Student: The target is a MarR family winged helix-turn-helix transcriptional regulator from Eubacteriales.

Target sequence: MSEIFKCQLREHYALWNSINTLYSRWAKERGMTYDSLFVLYAIYYGKGKVCQKEICEEWSMPKQTVNSILKNYEKKGYICFQQKESDKRNKTIRVTEKGQQFADKVIRELERAELSVLQKIGEKDMETLLGINRLLCQYFQEEMERESCIL

Starting minibinder: SALRRMLEQMTIEELEQLIDFSQGWLHFLFMVLRFDKSLSEKEKEEIREDWDVMRKYRKLLREVLDEAIRANS

The predicted pose of the binder on its target:
């Protein structure tokens, strides 16, 4: 790998890590972690019903991390676990009214801030960013598929 | 795969940085789907496909990271 690409890659990581740190600080001010925000998204947009396995798969999060977050939300009264007959290890999560109100407040506040940032960047620059991201996804998919259909 | 073999040459710290990087991109795609009301159904499907690619990439990163951690234990 050329030194130019190594430098660009390090700068790219540093920039995204800075953004992740800002999200983590924003979450901490509200008694949350950055990881817990993704669980909250799953609960809020899951239309009142999700299971732990789906959260782990959707966000590619470690099972133990998701479990710890869900237990914390249960303790705070935001969710209840419900056990399915077919799999007592794969509990369904029901969102309480208190949990819905909390999620609505947090998610709407965050999205308002995110929209403000996107509007300052502007539509043209966002279209360019999305196009570059699509190329990245296309090339990763091609590399994952080169050996066989089993990637 | 060629990608997996490349990732296996990386340090634990580098793999963790890629996982963090990919989380930000996954979050970005999620925001675009929620915010951009002008997206056509075709455009939404393209973003969902990108999401699936990034989910698969993140799964691979975690598999390689777990193997590297076990090898260092």

Tutor: All structures and binding outcomes here are computed predictions, not experimental measurements.

Student: Is the interaction likely to be reinforced by changing the binder's leucine 3 to methionine and glutamine 23 to methionine?

Tutor: Yes, likely reinforced. In helix 1, Met3 rests against target Phe140, Glu143 and Met144, which leucine only grazes. In helix 2, Met23 gives up a hydrogen bond to target Asp35 but keeps Phe38 and adds Trp59 and Met61. A flexible, nonpolar chain plausibly suits that greasy patch, though either substitution could be responsible. This design becomes the parent.

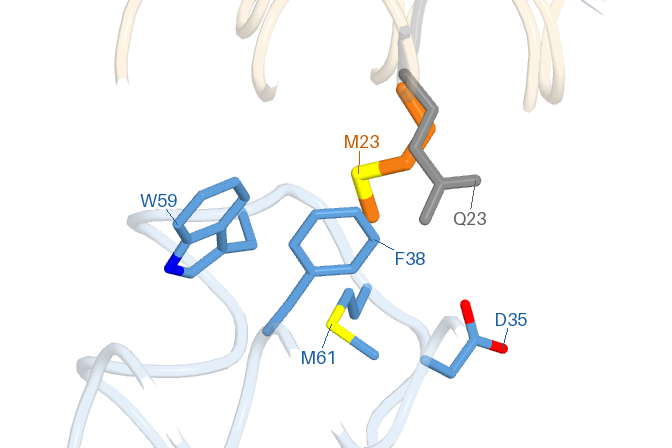
Glutamine 23 to methionine, with the old side chain gray, the new one orange, and target Asp35, Phe38, Trp59 and Met61 blue. These views use one predicted model apiece and draw its polar contacts as dashes; the text follows the consensus of the predictions, so the two can differ.

Student: Does glutamate 46 to leucine, with arginine 62 to proline, impair binding?

Tutor: Yes, predicted binding is severely impaired. In the parent's helix 3, Glu46 touches target Arg134, while Arg62 meets target Pro62 and hydrogen-bonds to the Ser60 backbone. The new design cannot be placed reliably, so its contacts are unknown. Proline may disrupt the helix, but that is an inference.

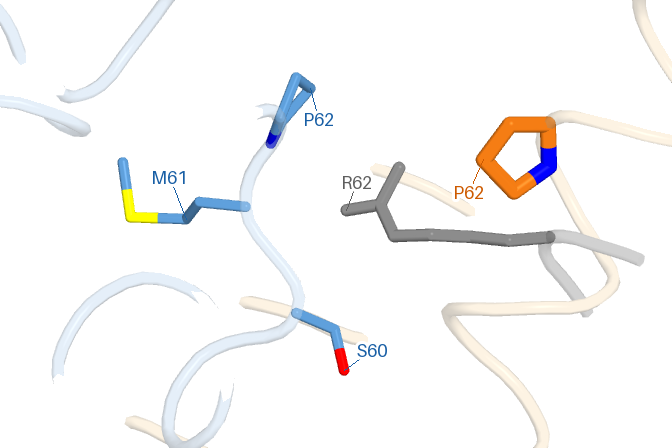
Arginine 62 to proline, beside target Ser60, Met61 and Pro62.

Student: Is aspartate 50 to phenylalanine expected to increase affinity?

Tutor: No; a decrease is expected. Asp50, in helix 3, forms a salt bridge with target Arg134. Phenylalanine keeps target Cys137 and reaches Gln141, but that packing apparently cannot repay the lost charge pair.

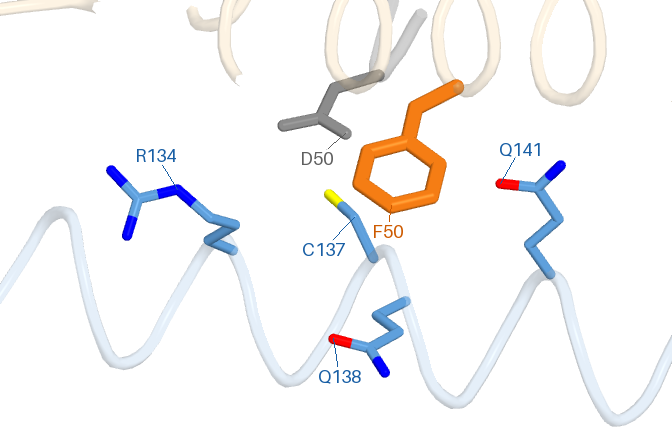
Aspartate 50 to phenylalanine, near target Arg134, Cys137 and Gln141.

Student: Briefly: glutamine 17 to asparagine plus aspartate 20 to leucine, and binding?

Tutor: The pair is predicted to impair it. In helix 2, residue 17 only brushes target Asn17 either way. Leu20 lies against target Asn17 and Asn20 but lacks aspartate's backbone hydrogen bond to Asn20. Binder Met23 and Leu26 also lose target Trp59, so the cost may spread along the helix.

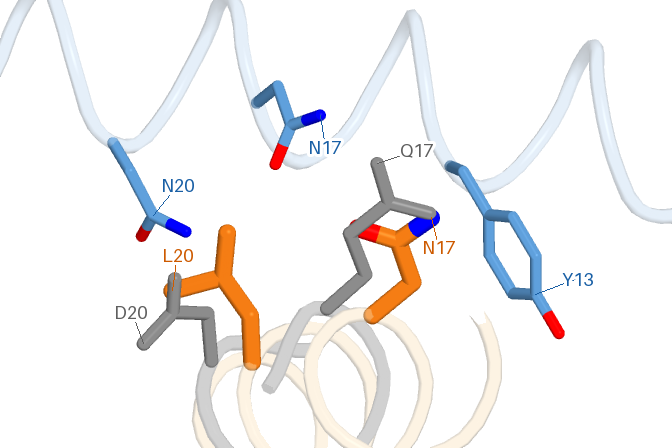
Aspartate 20 to leucine and glutamine 17 to asparagine, with target Tyr13, Asn17 and Asn20.

Student: If a design with leucine 18 to glutamine and arginine 62 to tyrosine were made, would it lose grip?

Tutor: Yes, its modelled grip would loosen. In helix 2, Gln18 replaces nonpolar packing against target Tyr13 with a hydrogen bond. Tyr62 keeps target Pro62 but drops the bond to Ser60, and binder His27 loses target Tyr41. Neither substitution can be blamed alone, and the parent stands.

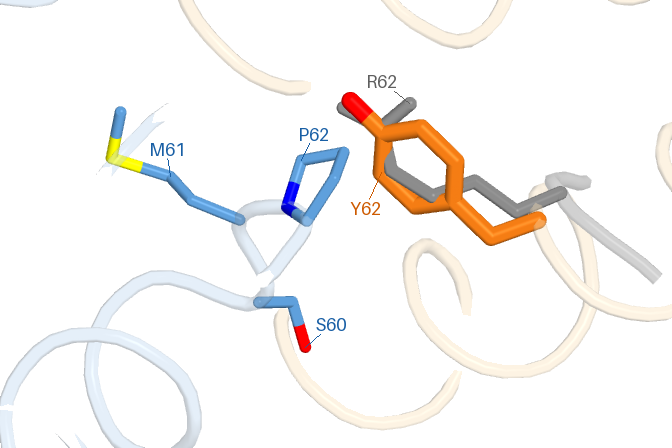
Arginine 62 to tyrosine, beside target Ser60, Met61 and Pro62.

Student: Is the interaction likely to be reinforced by phenylalanine 30 to isoleucine and glutamate 49 to aspartate?

Tutor: No, likely undermined, and badly. Phe30, in helix 2, nestles among target Tyr41, Tyr45 and Trp59, whereas Glu49, in helix 3, has no stable partner. No dependable bound arrangement emerges, but removing a ring from that aromatic cluster seems the likelier cause.

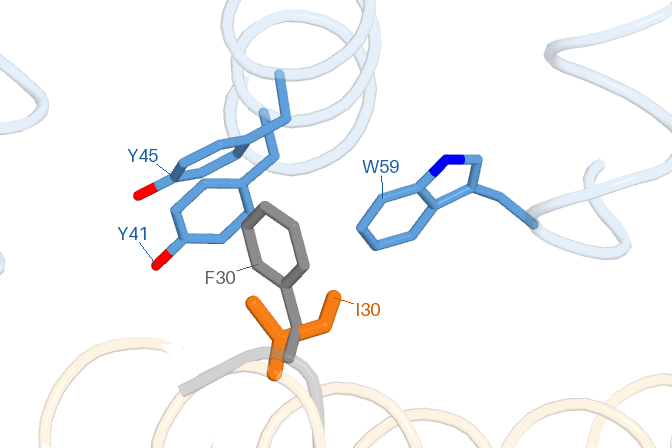
Phenylalanine 30 to isoleucine, among target Tyr41, Tyr45 and Trp59.

Student: Does arginine 34 to glutamate impair binding?

Tutor: No; predicted binding is left essentially intact. Arg34, in helix 2, forms salt bridges with target Glu111 and Glu114 and hydrogen-bonds to Tyr41. Glutamate retains only the packing against target Tyr45. The contacts do not explain why this costs so little. The parent keeps arginine.

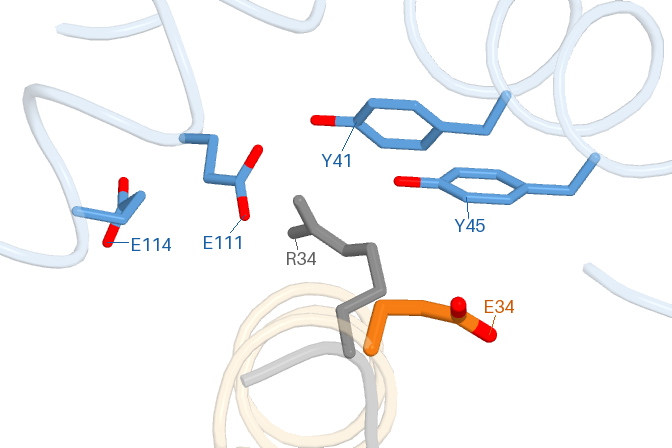
Arginine 34 to glutamate, with target Tyr41, Tyr45, Glu111 and Glu114.

Student: Is phenylalanine 35 to leucine expected to increase affinity?

Tutor: Yes, an increase is expected. Leu35, in helix 2, still meets target Glu111, Glu114 and Leu118, though not Leu115, and binder Trp25 gains a hydrogen bond to target Asn133. Perhaps the smaller side chain lets the helix settle better. This is the new parent.

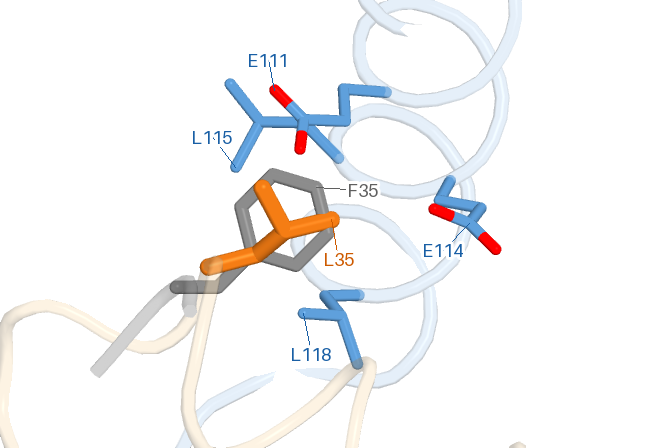
Phenylalanine 35 to leucine, near target Glu111, Glu114, Leu115 and Leu118.

Student: Briefly: arginine 5 to alanine plus glutamate 49 to aspartate, and binding?

Tutor: No appreciable effect is predicted, so neither is kept. Ala5, in helix 1, loses a hydrogen bond to target Ser148. Asp49 loses the salt bridge that Glu49 makes with target Arg134 in this parent, but binder Glu46 forms one instead, possibly compensating. Tolerance of Asp49 here also points toward Ile30 as the earlier problem.

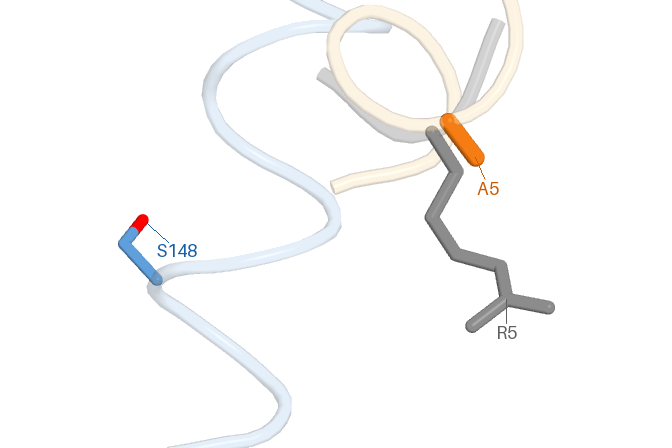
Arginine 5 to alanine, beside target Ser148.

Student: If the arginine 55 to phenylalanine design were made, would it lose grip?

Tutor: No, its predicted grip stays about the same. This helix 3 position trades contact with target Glu58 and a backbone hydrogen bond to Ser60 for packing against Glu57 and Ser60. The exchange appears even, and Arg55 stays.

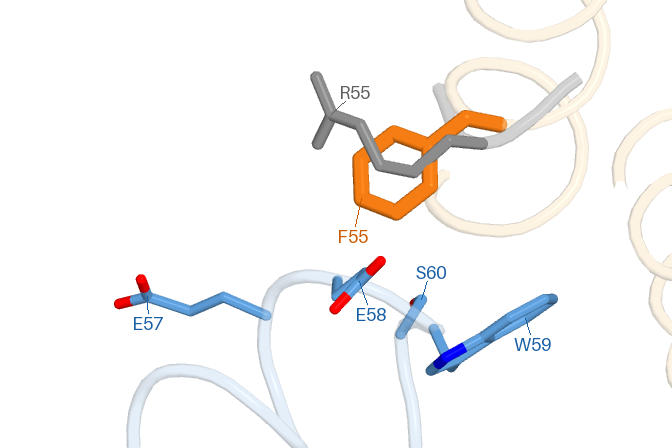
Arginine 55 to phenylalanine, with target Glu57, Glu58, Trp59 and Ser60.

Student: Is the interaction likely to be reinforced by valine 32 to methionine?

Tutor: No, likely left as is. From helix 2, valine touches target Leu130, and methionine extends to Leu118 and Met126 as well. Touching more surface need not improve a design, and the parent retains valine.

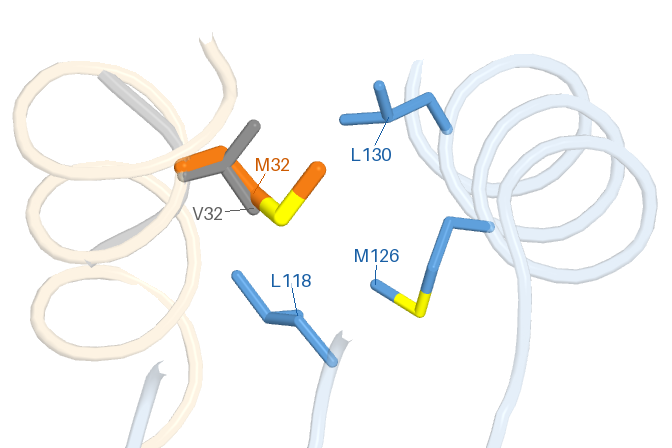
Valine 32 to methionine, near target Leu118, Met126 and Leu130.

Student: Does alanine 2 to serine, with aspartate 20 to glutamate, impair binding?

Tutor: No; computed binding is about unchanged. Ser2, in helix 1, preserves the backbone hydrogen bond to target Arg146 and adds a bond to Glu143. Glu20 preserves the backbone bond to target Asn20, which the Leu20 design loses. Neither substitution is carried forward.

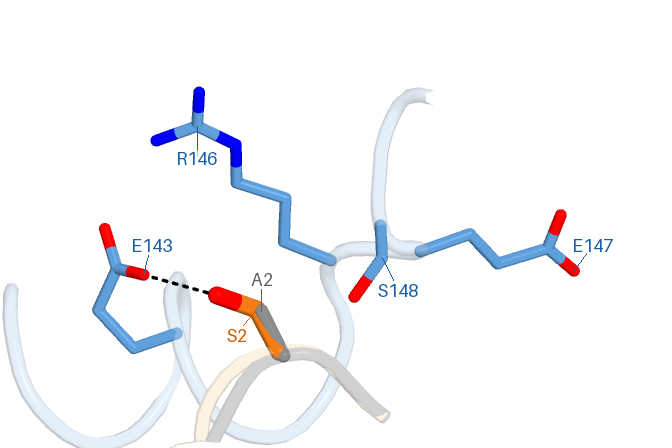
Alanine 2 to serine, beside target Glu143 and Arg146.

Student: Are phenylalanine 28 to asparagine and leucine 35 to tyrosine expected to increase affinity?

Tutor: No; a large decrease is expected. The parent's Phe28, in helix 2, sits among target Trp16, Met126, Leu129 and Leu130. Polar asparagine probably suits that pocket poorly, while tyrosine restores bulk where leucine outperforms phenylalanine. With no trustworthy model of this complex, both explanations are tentative.

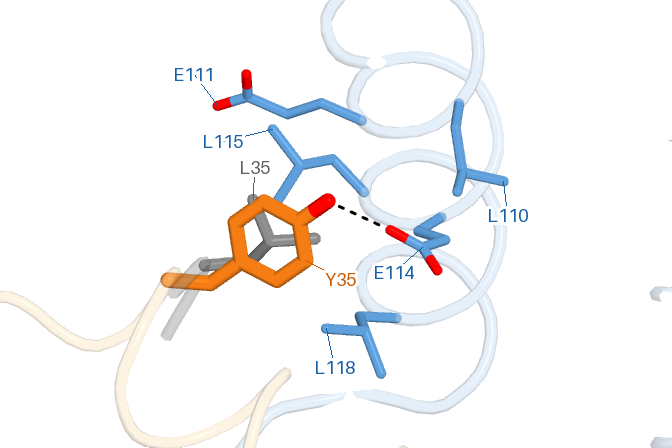
Leucine 35 to tyrosine, near target Glu111, Glu114, Leu115 and Leu118.

Student: Briefly: leucine 26 to valine plus phenylalanine 28 to alanine, and binding?

Tutor: They are predicted to impair it greatly. Val26, in helix 2, still touches target Trp59, but Ala28 reaches only Trp16, losing Met126, Leu129 and Leu130. An underfilled pocket is a plausible cause, though valine, a poorer helix former, may contribute.

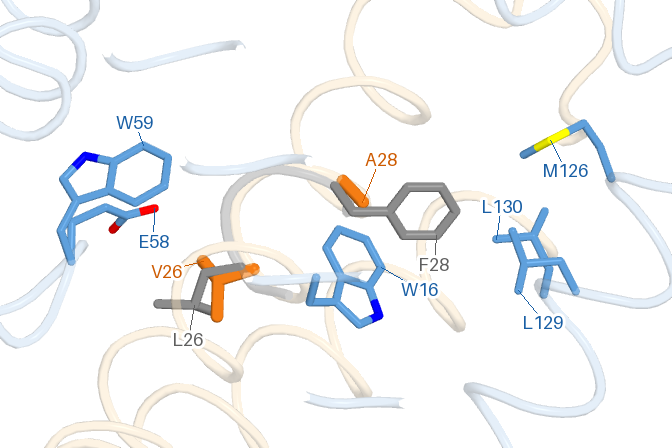
Phenylalanine 28 to alanine and leucine 26 to valine, with target Trp16, Trp59, Met126, Leu129 and Leu130.

Student: Would a design with alanine 2 to glutamine and phenylalanine 28 to glycine lose grip?

Tutor: Yes, its grip is predicted to loosen, so the parent stands. Gln2 maintains the backbone bond to target Arg146, while Gly28 has no lasting contact with the pocket. The drop is milder than in the Ala28 design, so lost bulk alone cannot explain the order; the accompanying substitutions may matter.

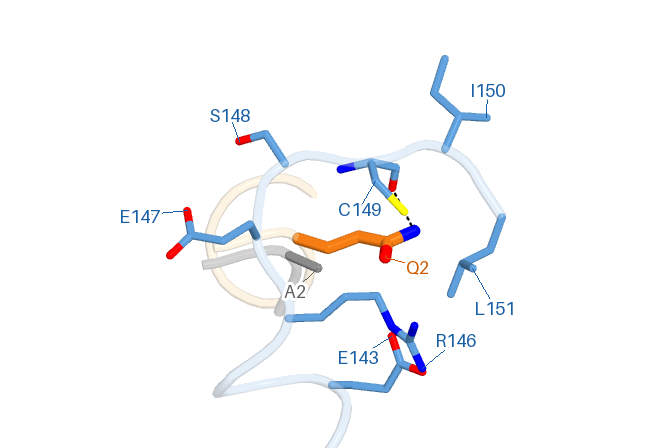
Alanine 2 to glutamine, near target Glu143, Arg146 and Ser148.

Student: Is the interaction likely to be reinforced by tryptophan 51 to methionine and arginine 62 to tyrosine?

Tutor: Yes, likely reinforced, and by a wide margin. In helix 3, Trp51 leans on target Trp59, whereas Met51 merely skims Glu58. Tyr62 again keeps target Pro62 without bonding to Ser60. Meanwhile, binder Arg55 gains a salt bridge to target Glu58 and a hydrogen bond to its backbone, and binder Leu60 reaches target Met144. Removing the bulky tryptophan may let the helix seat better. Tyr62 also appears in a poorer design, but neither substitution is tested alone, so the credit belongs to the pair. Both are kept.

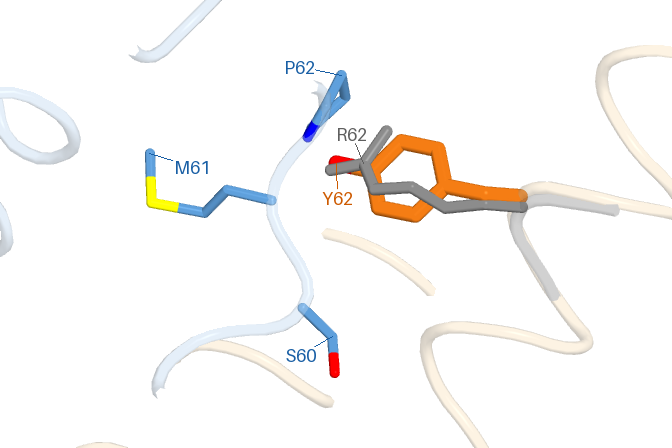
Arginine 62 to tyrosine, with target Ser60, Met61 and Pro62.

Student: Which design is best overall?

Tutor: This last one, carrying Met3, Met23, Leu35, Met51 and Tyr62. Its predicted binding is far better than the start's, and its interface is modelled with confidence.

Final sequence: SAMRRMLEQMTIEELEQLIDFSMGWLHFLFMVLRLDKSLSEKEKEEIREDMDVMRKYRKLLYEVLDEAIRANS

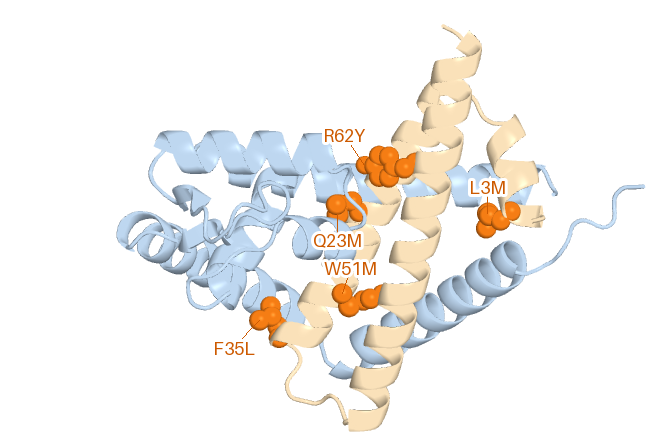
The final complex, with the target pale blue, the binder pale orange, and side chains that differ from the start as orange spheres.

Student: What does this target want from a binder?

Tutor: The predictions favor a largely nonpolar face on helix 2: Phe28 in the pocket around target Trp16 and Met126, Phe30 among target Tyr41, Tyr45 and Trp59, and leucine over phenylalanine at 35. Binder Phe21, Trp25 and His27 also sit in the interface, though no substitution tests them. Methionines at 3 and 23 are favored together, as are Met51 and Tyr62. Among polar contacts, the predictions favor an acidic residue at 50 facing target Arg134, and probably the backbone bond between binder position 20 and target Asn20.

Binder positions 5, 32, 34, 49 and 55 appear more forgiving. The predictions argue against small or polar residues at 28 and phenylalanine at 50 and, less certainly, against isoleucine at 30, glutamine at 18 and proline at 62.